Scientist: An arginine projects from a helix beside a hydrophobic patch on our target, a RelE/ParE family toxin from a Nocardia type II toxin-antitoxin system. The binder is an antibody Fv.

Target sequence: MKYAFEFRPAARRSLRAMPQADAIGLLNALTTLGDDPYAVNPAVKPLTGYAGLYRIRYGNYRAVYRVDDGRLVILVVHAGHRREIYRSL

Starting VH and VL: VH: EVQLVQSGAEVKKPGSSVKVSCKASGYTFISYSISWVRQAPGQGLEWMGEILVLLDFKYYAQKFQGRVTITADESTSTAYMELSSLRSEDTAVYYCARSPLFSFYFQYWGQGTLVTVSS VL: NFMLTQPHSVSESPGKTVTISCTRSSGSIGSNYVQWYQQRPGSAPTTVIYRNSNRASGVPDRFSGSIDSSSNSASLTISGLKTEDEADYYCQSGESSTRRVVFGGGTKLTVL

Predicted complex (target, then binder):
Amino acid sequence: MKYAFEFRPAARRSLRAMPQADAIGLLNALTTLGDDPYAVNPAVKPLTGYAGLYRIRYGNYRAVYRVDDGRLVILVVHAGHRREIYRSL
Amino acid sequence: EVQLVQSGAEVKKPGSSVKVSCKASGYTFISYSISWVRQAPGQGLEWMGEILVLLDFKYYAQKFQGRVTITADESTSTAYMELSSLRSEDTAVYYCARSPLFSFYFQYWGQGTLVTVSS
Amino acid sequence: NFMLTQPHSVSESPGKTVTISCTRSSGSIGSNYVQWYQQRPGSAPTTVIYRNSNRASGVPDRFSGSIDSSSNSASLTISGLKTEDEADYYCQSGESSTRRVVFGGGTKLTVL
Repeated sequence: MKYAFEFRPAARRSLRAMPQADAIGLLNALTTLGDDPYAVNPAVKPLTGYAGLYRIRYGNYRAVYRVDDGRLVILVVHAGHRREIYRSL
Repeated sequence: EVQLVQSGAEVKKPGSSVKVSCKASGYTFISYSISWVRQAPGQGLEWMGEILVLLDFKYYAQKFQGRVTITADESTSTAYMELSSLRSEDTAVYYCARSPLFSFYFQYWGQGTLVTVSS
Repeated sequence: NFMLTQPHSVSESPGKTVTISCTRSSGSIGSNYVQWYQQRPGSAPTTVIYRNSNRASGVPDRFSGSIDSSSNSASLTISGLKTEDEADYYCQSGESSTRRVVFGGGTKLTVL
């Protein structure tokens, strides 16, 4: 896996608050980015209004991330239910 | 450099417990899983369980359910495996191994900890 | 739940090619990635192949991995066999729905 993952404390807290099956599903979706975060992925879109942020979906849940190509890191900055994902950004 | 350094060998009596440590360095500890794998003398590898440190999710092989407890201490970047109600057949080398997020790929292994259970 | 079955031992001469099989008992071999580990006596296992066919860092290209859906198996192939390849080899896979890790029984490779 080319990219490592890092999680902001708020993203970690949100993942812990999800139903366990949904948190697992969202994390599995994130791991598909590890070799090439820029590969075509129908679950991924740029985050509207936020340059350099992307979101990946799993069911009703989203993770928001930034790609740091200099460090080869995918930084997960936020996670949550689709209805709440924009509230804290 | 990624390293997993385990605690030293132990000699235990039947019915007691053992707690083996695995100190991790060279990477972001919470972003990976730690598995525990044992190997009895002359035998194959046997997966015992894992912890996803990020979420404190723990999964145990059915054979060890109720006897094994896997934990992690983020402040020291150390994972632990405790096996209770020891029997002679628990004599084995115990390894910790790191894998990426939810993958089943063990990239890095500790050096192993010999646990001998004898009267 | 599934098992991975490996031959107990294989042997071959230096310079030749050996293949170690890993047969899955239920469900498809393609459902989960297969890894291969090498273990020399007295040492921790080291990764040879990950995700069916990718060589781990520092592993010579004479090591290769593959899967075959028709026989429901994975294979580790070592060409140009060297005496230093004498070791135990384990295949490993998992079941995503239950978060279970399964090892094959191991194969002792002897280089004669």

How do they meet?

Colleague: Structures and outcomes here are all computed, with each effect judged by a predicted interface score and nothing measured in a lab. H: and L: mark the binder's heavy and light chains, numbered sequentially, while target residues have no prefix.

That arginine, R12, touches H:I30, hydrogen-bonds to the CDR-H2 backbone and pairs with framework H:E74. H:L54, H:L55, H:L101 and H:F102 cover the patch around F7 and L27. H:S31 hydrogen-bonds to the F5 backbone, and L:R51 forms a salt bridge with D35.

Scientist: What does H:T28→D/H:V53→L do, in CDR-H1 and CDR-H2?

Colleague: It comes out ahead in the prediction and becomes the reference, the design that subsequent mutations build on. H:D28 grazes E6, where threonine had no steady contact, and H:L53 keeps valine's backbone hydrogen bond to R12. These contacts don't explain the gain, and neither mutation can be credited alone.

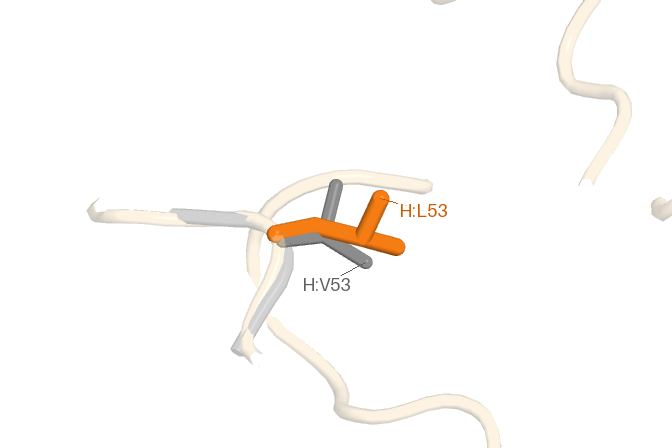
H:V53→L, with the old side chain gray and the new one orange; target residues, blue in close-ups, are too distant to appear here. Only one of the repeated predictions is pictured each time, with dashes for its possible hydrogen bonds; the text goes by what most predictions agree on, which may be fewer bonds.

Scientist: And H:F102→L/H:Q107→D, in CDR-H3?

Colleague: Predicted affinity increases greatly, making this the reference. Phenylalanine lay against I24, L27 and N28, and leucine keeps L27 and N28. Position 107 has no steady target contact before or after. Leucine may fit this helix face better, although an indirect contribution from aspartate is also possible.

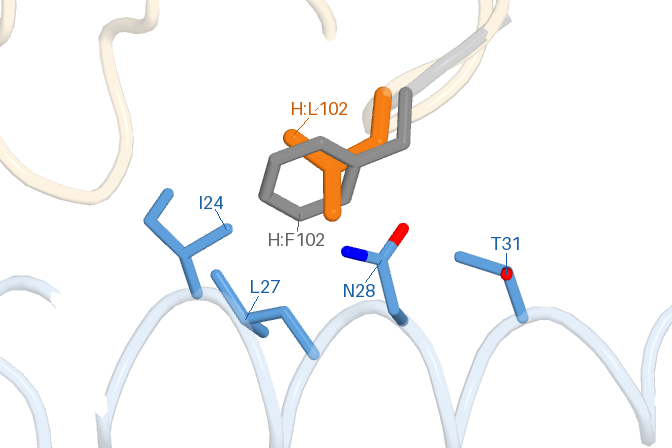
H:F102→L beside I24, L27, N28 and T31.

Scientist: What about H:P100→F, in the same loop?

Colleague: It is inferior by the score. Proline only brushed M1, whereas phenylalanine reaches M1, F5, T31 and G34. However, H:S31 loses its bond to F5, suggesting that accommodating the ring disturbs the neighboring loop.

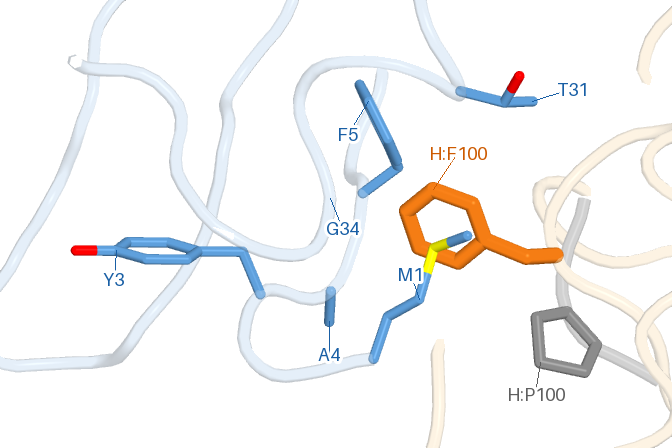
H:P100→F with M1, F5, T31 and G34 among the surrounding residues.

Scientist: How does H:D28→K/H:L102→Y fare?

Colleague: It is expected to reduce affinity. Lysine still touches E6 and removes a pairing of like charges, which looks favorable. Tyrosine trades the N28 contact for I24. An aromatic ring may suit position 102 less well, but this variant cannot separate the mutations.

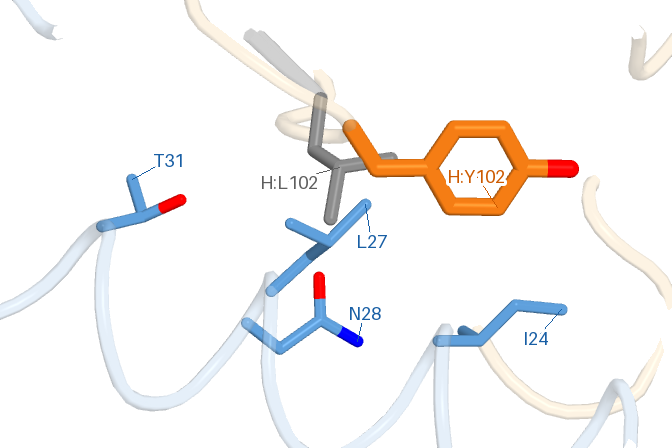
H:L102→Y beside I24, L27, N28 and T31.

Scientist: Take H:I30→L/H:F57→Y, in CDR-H1 and CDR-H2.

Colleague: The prediction is essentially level, so the reference stays. Leucine rests against R12 as isoleucine did, and tyrosine keeps Q20 but loses I24. The backbone bonds from H:L53 and H:L54 switch from R12 to R16, perhaps an even exchange.

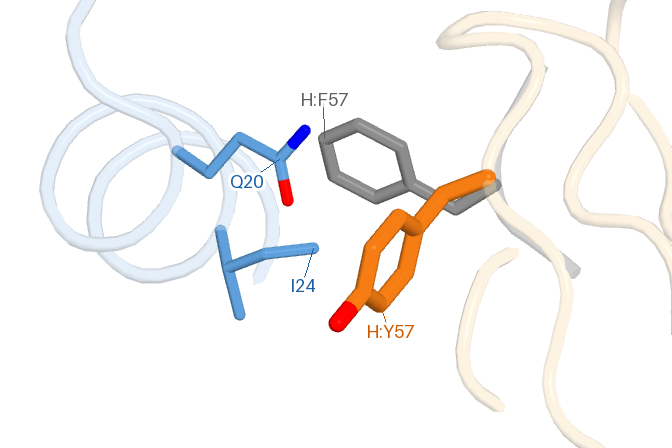
H:F57→Y near Q20 and I24.

Scientist: What happens with H:I30→T/H:S31→A, both in CDR-H1?

Colleague: That variant comes out behind in the prediction. Threonine still meets R12. Alanine touches F7 but, lacking a hydroxyl, gives up the bond to the F5 backbone. Either that loss or the smaller, more polar residue at 30 could be responsible.

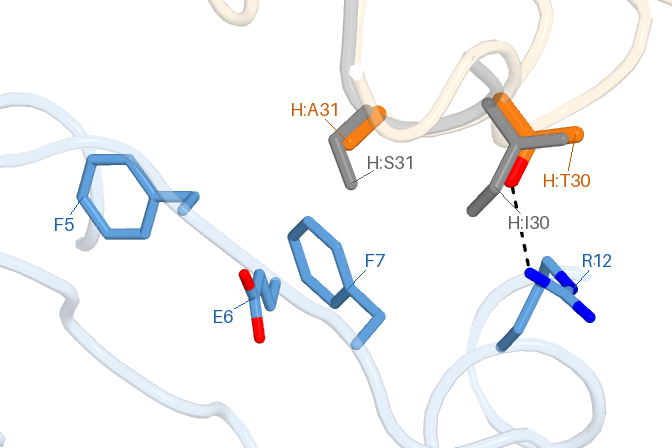
H:I30→T/H:S31→A with F5, E6, F7 and R12.

Scientist: And H:S31→M alone?

Colleague: Predicted affinity decreases. Methionine also exchanges the F5 hydrogen bond for contact with F7, while H:L101 loses its own F7 contact. I infer that a small polar side chain suits this exposed strand backbone better than a hydrophobic one.

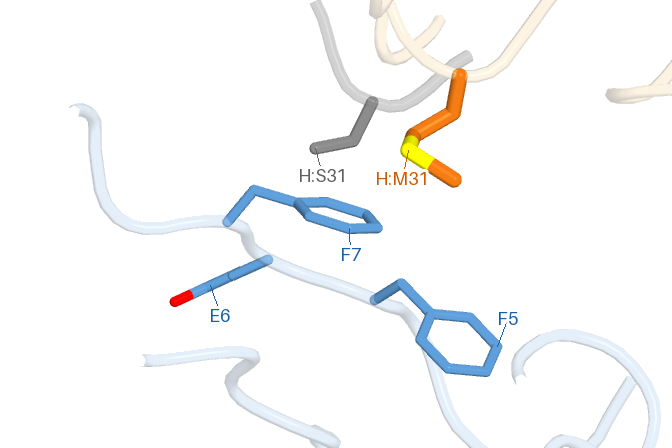
H:S31→M beside F5, E6 and F7.

Scientist: What of H:F57→P/H:Y105→R, spanning CDR-H2 and CDR-H3?

Colleague: It is predicted to destabilize the complex severely. Proline retains Q20 but loses I24. Arginine gains a salt bridge with D35 in place of tyrosine's hydrogen bond to the M1 backbone. Proline may strain CDR-H2, though either mutation could carry the cost.

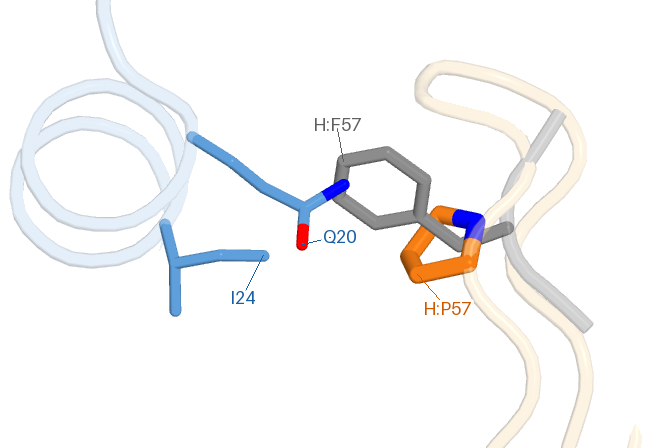
H:F57→P near Q20 and I24.

Scientist: How about H:L52→F/H:L54→I, within CDR-H2?

Colleague: By the score, it is inferior. Position 52 goes from skimming I24 to lying against L27. Position 54 keeps F7 and R12, swaps L27 for L15, and moves its backbone bond from R12 to R16. The new ring may nudge its neighbor away from L27.

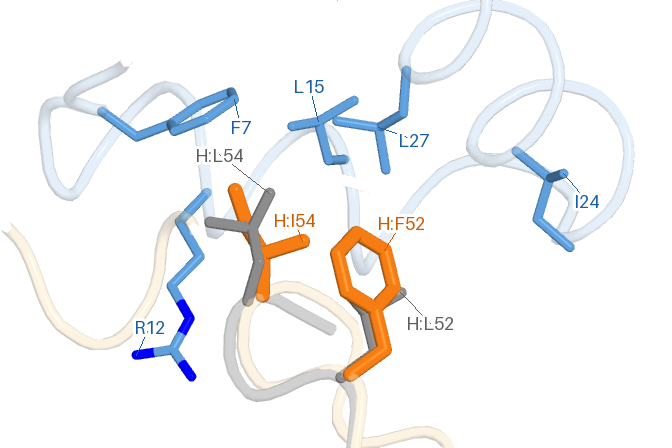
H:L52→F/H:L54→I among F7, R12, L15, I24 and L27.

Scientist: What does H:S31→R/H:F57→Q give?

Colleague: It falls far behind in the prediction. Arginine preserves the F5 bond and adds contact with E6, while glutamine still meets Q20 and I24. Elsewhere, H:D28 leaves E6 and H:L55 leaves R16. The contacts don't readily explain so large a drop, though bulk at 31 or lost hydrophobicity at 57 might.

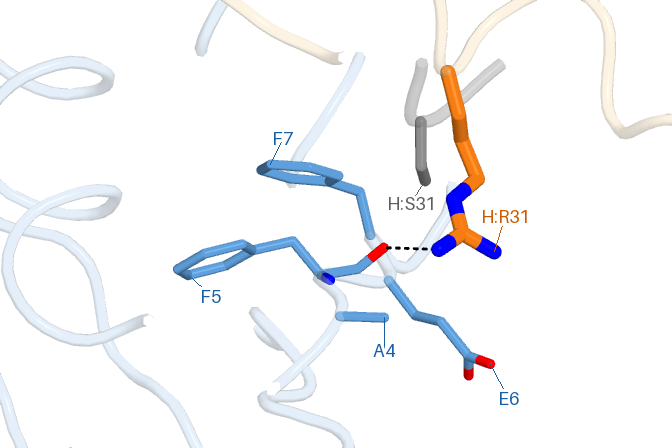
H:S31→R beside A4, F5, E6 and F7.

Scientist: And H:L102→N/L:R51→Q, which brings in CDR-L2?

Colleague: The pair is expected to reduce affinity. Asparagine keeps L27, adds I24 and hydrogen-bonds to N28. Glutamine loses the D35 salt bridge and merely brushes T31. Both the missing charge pair and a polar group beside hydrophobic residues are plausible costs.

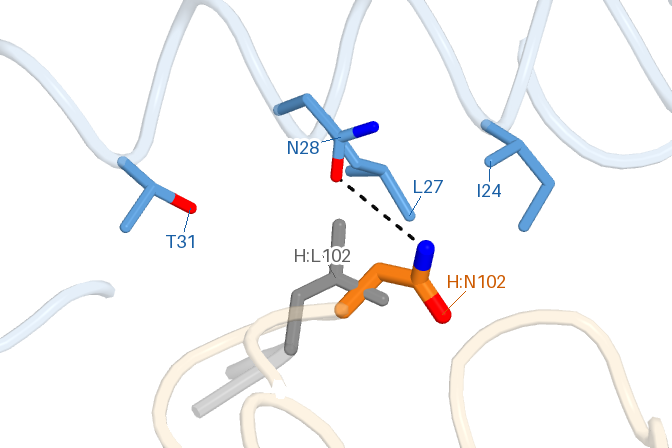
H:L102→N with I24, L27, N28 and T31.

Scientist: Consider H:S31→R/H:L54→D.

Colleague: Predicted affinity decreases sharply. Arginine trades the F5 bond for a salt bridge with E6 but approaches the similarly charged R71. Aspartate pairs with R12, abandoning leucine's contacts with F7 and L27, and the binder shifts on the target. The new salt bridges apparently cannot repay what is lost, perhaps because charged groups are costly to strip of water.

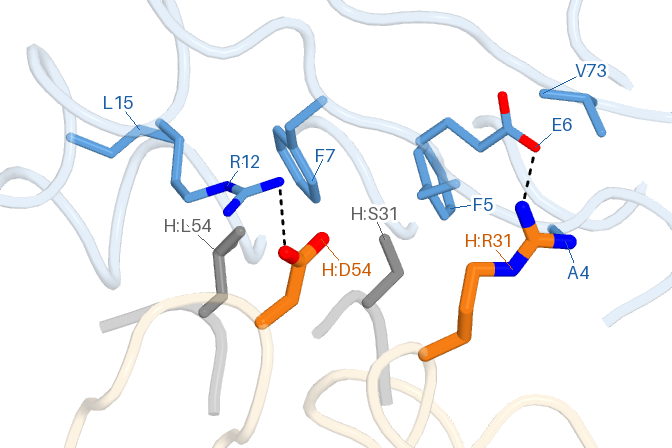
H:S31→R/H:L54→D with nearby residues including F5, E6, F7, R12 and L15.

Scientist: What about H:S99→V, in CDR-H3?

Colleague: It is predicted to stabilize the complex and becomes the reference. Neither serine nor valine steadily touches the target, so contacts offer no explanation. Valine's branched side chain might support the loop that presents H:L101 and H:L102.

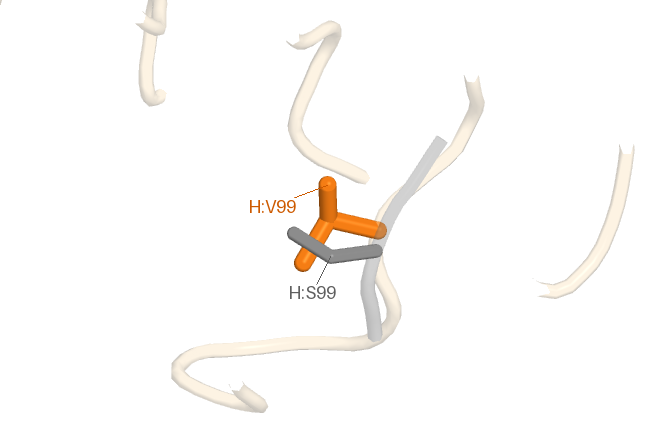
H:S99→V, with no target residue near enough to draw.

Scientist: How does H:F57→I compare with that?

Colleague: Predicted affinity is about unchanged, and phenylalanine stays. Isoleucine holds Q20 and releases I24, which H:L55 picks up. An aromatic ring therefore seems dispensable here.

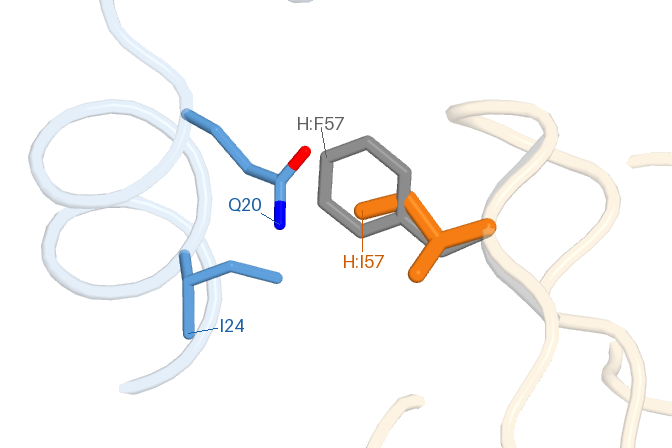
H:F57→I near Q20 and I24.

Scientist: And H:L102→S?

Colleague: It comes out behind in the prediction. Like asparagine, serine touches I24 and L27 and hydrogen-bonds to N28. This time the mutation is isolated, suggesting that the bond is a poor substitute for leucine's nonpolar bulk against L27 and N28.

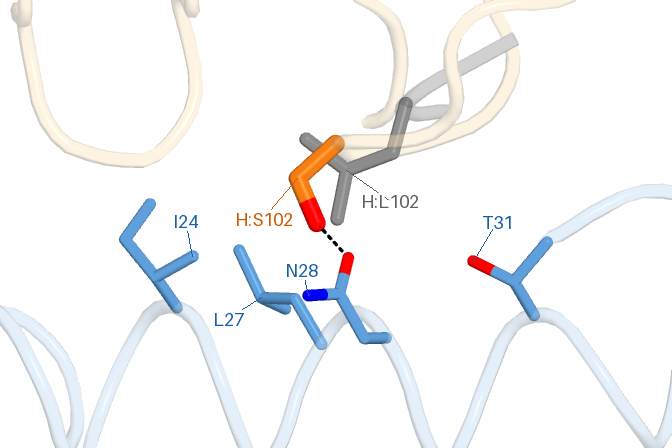
H:L102→S beside I24, L27, N28 and T31.

Scientist: What does H:L54→I do by itself?

Colleague: It roughly ties by the score, so leucine remains. Isoleucine loses L27 but keeps F7, R12 and the backbone bond to R12. The earlier paired loss therefore probably involves H:L52→F, although the reference has changed since then.

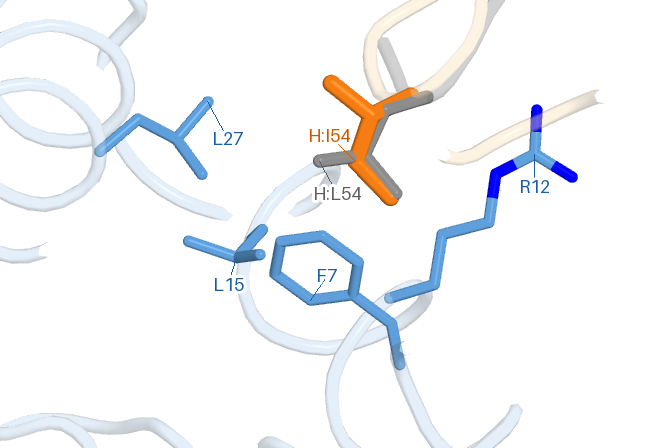
H:L54→I among F7, R12, L15 and L27.

Scientist: Which design is best overall?

Colleague: It is H:T28→D/H:V53→L/H:S99→V/H:F102→L/H:Q107→D, far ahead of the start in the prediction and with a confidently modelled interface.

Final VH and VL: VH: EVQLVQSGAEVKKPGSSVKVSCKASGYDFISYSISWVRQAPGQGLEWMGEILLLLDFKYYAQKFQGRVTITADESTSTAYMELSSLRSEDTAVYYCARVPLLSFYFDYWGQGTLVTVSS VL: NFMLTQPHSVSESPGKTVTISCTRSSGSIGSNYVQWYQQRPGSAPTTVIYRNSNRASGVPDRFSGSIDSSSNSASLTISGLKTEDEADYYCQSGESSTRRVVFGGGTKLTVL

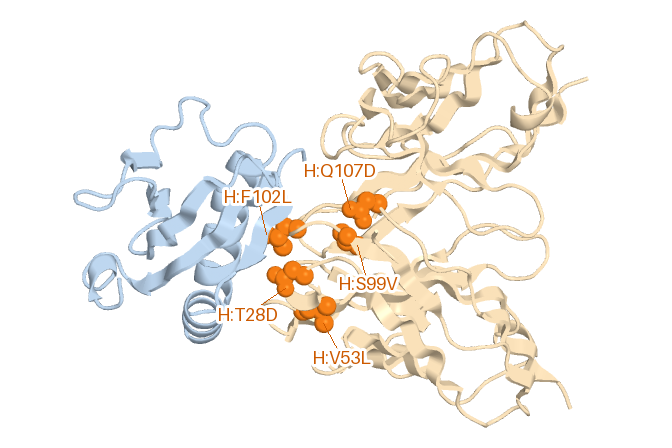
The whole final complex, with the target pale blue, the binder pale orange and side chains that differ from the start as orange spheres.

Scientist: So what does this target want from a binder?

Colleague: The predictions favor an aliphatic center, with H:L54, H:L55, H:L101 and H:L102 covering the surface formed by F5, F7, L15 and L27. Leucine does best among the residues tried at H:102, while H:54 also accepts isoleucine. H:57, beside Q20, tolerates several sizable, largely hydrophobic side chains, and valine is preferred to serine at H:99, off the contact surface.

Around that center, the favored design keeps its polar anchors: the small H:S31 on the F5 backbone, H:Y105 on the M1 backbone, the CDR-H2 backbone and H:E74 on R12, and L:R51 on D35.

The predictions disfavor phenylalanine at H:100, methionine at H:31 and serine at H:102. Paired mutations also cast doubt on other replacements at H:31, rings at H:52 or H:102, charge at H:54, and proline or glutamine at H:57. Above all, they argue against giving up the hydrophobic center or its anchors for an extra hydrogen bond or salt bridge.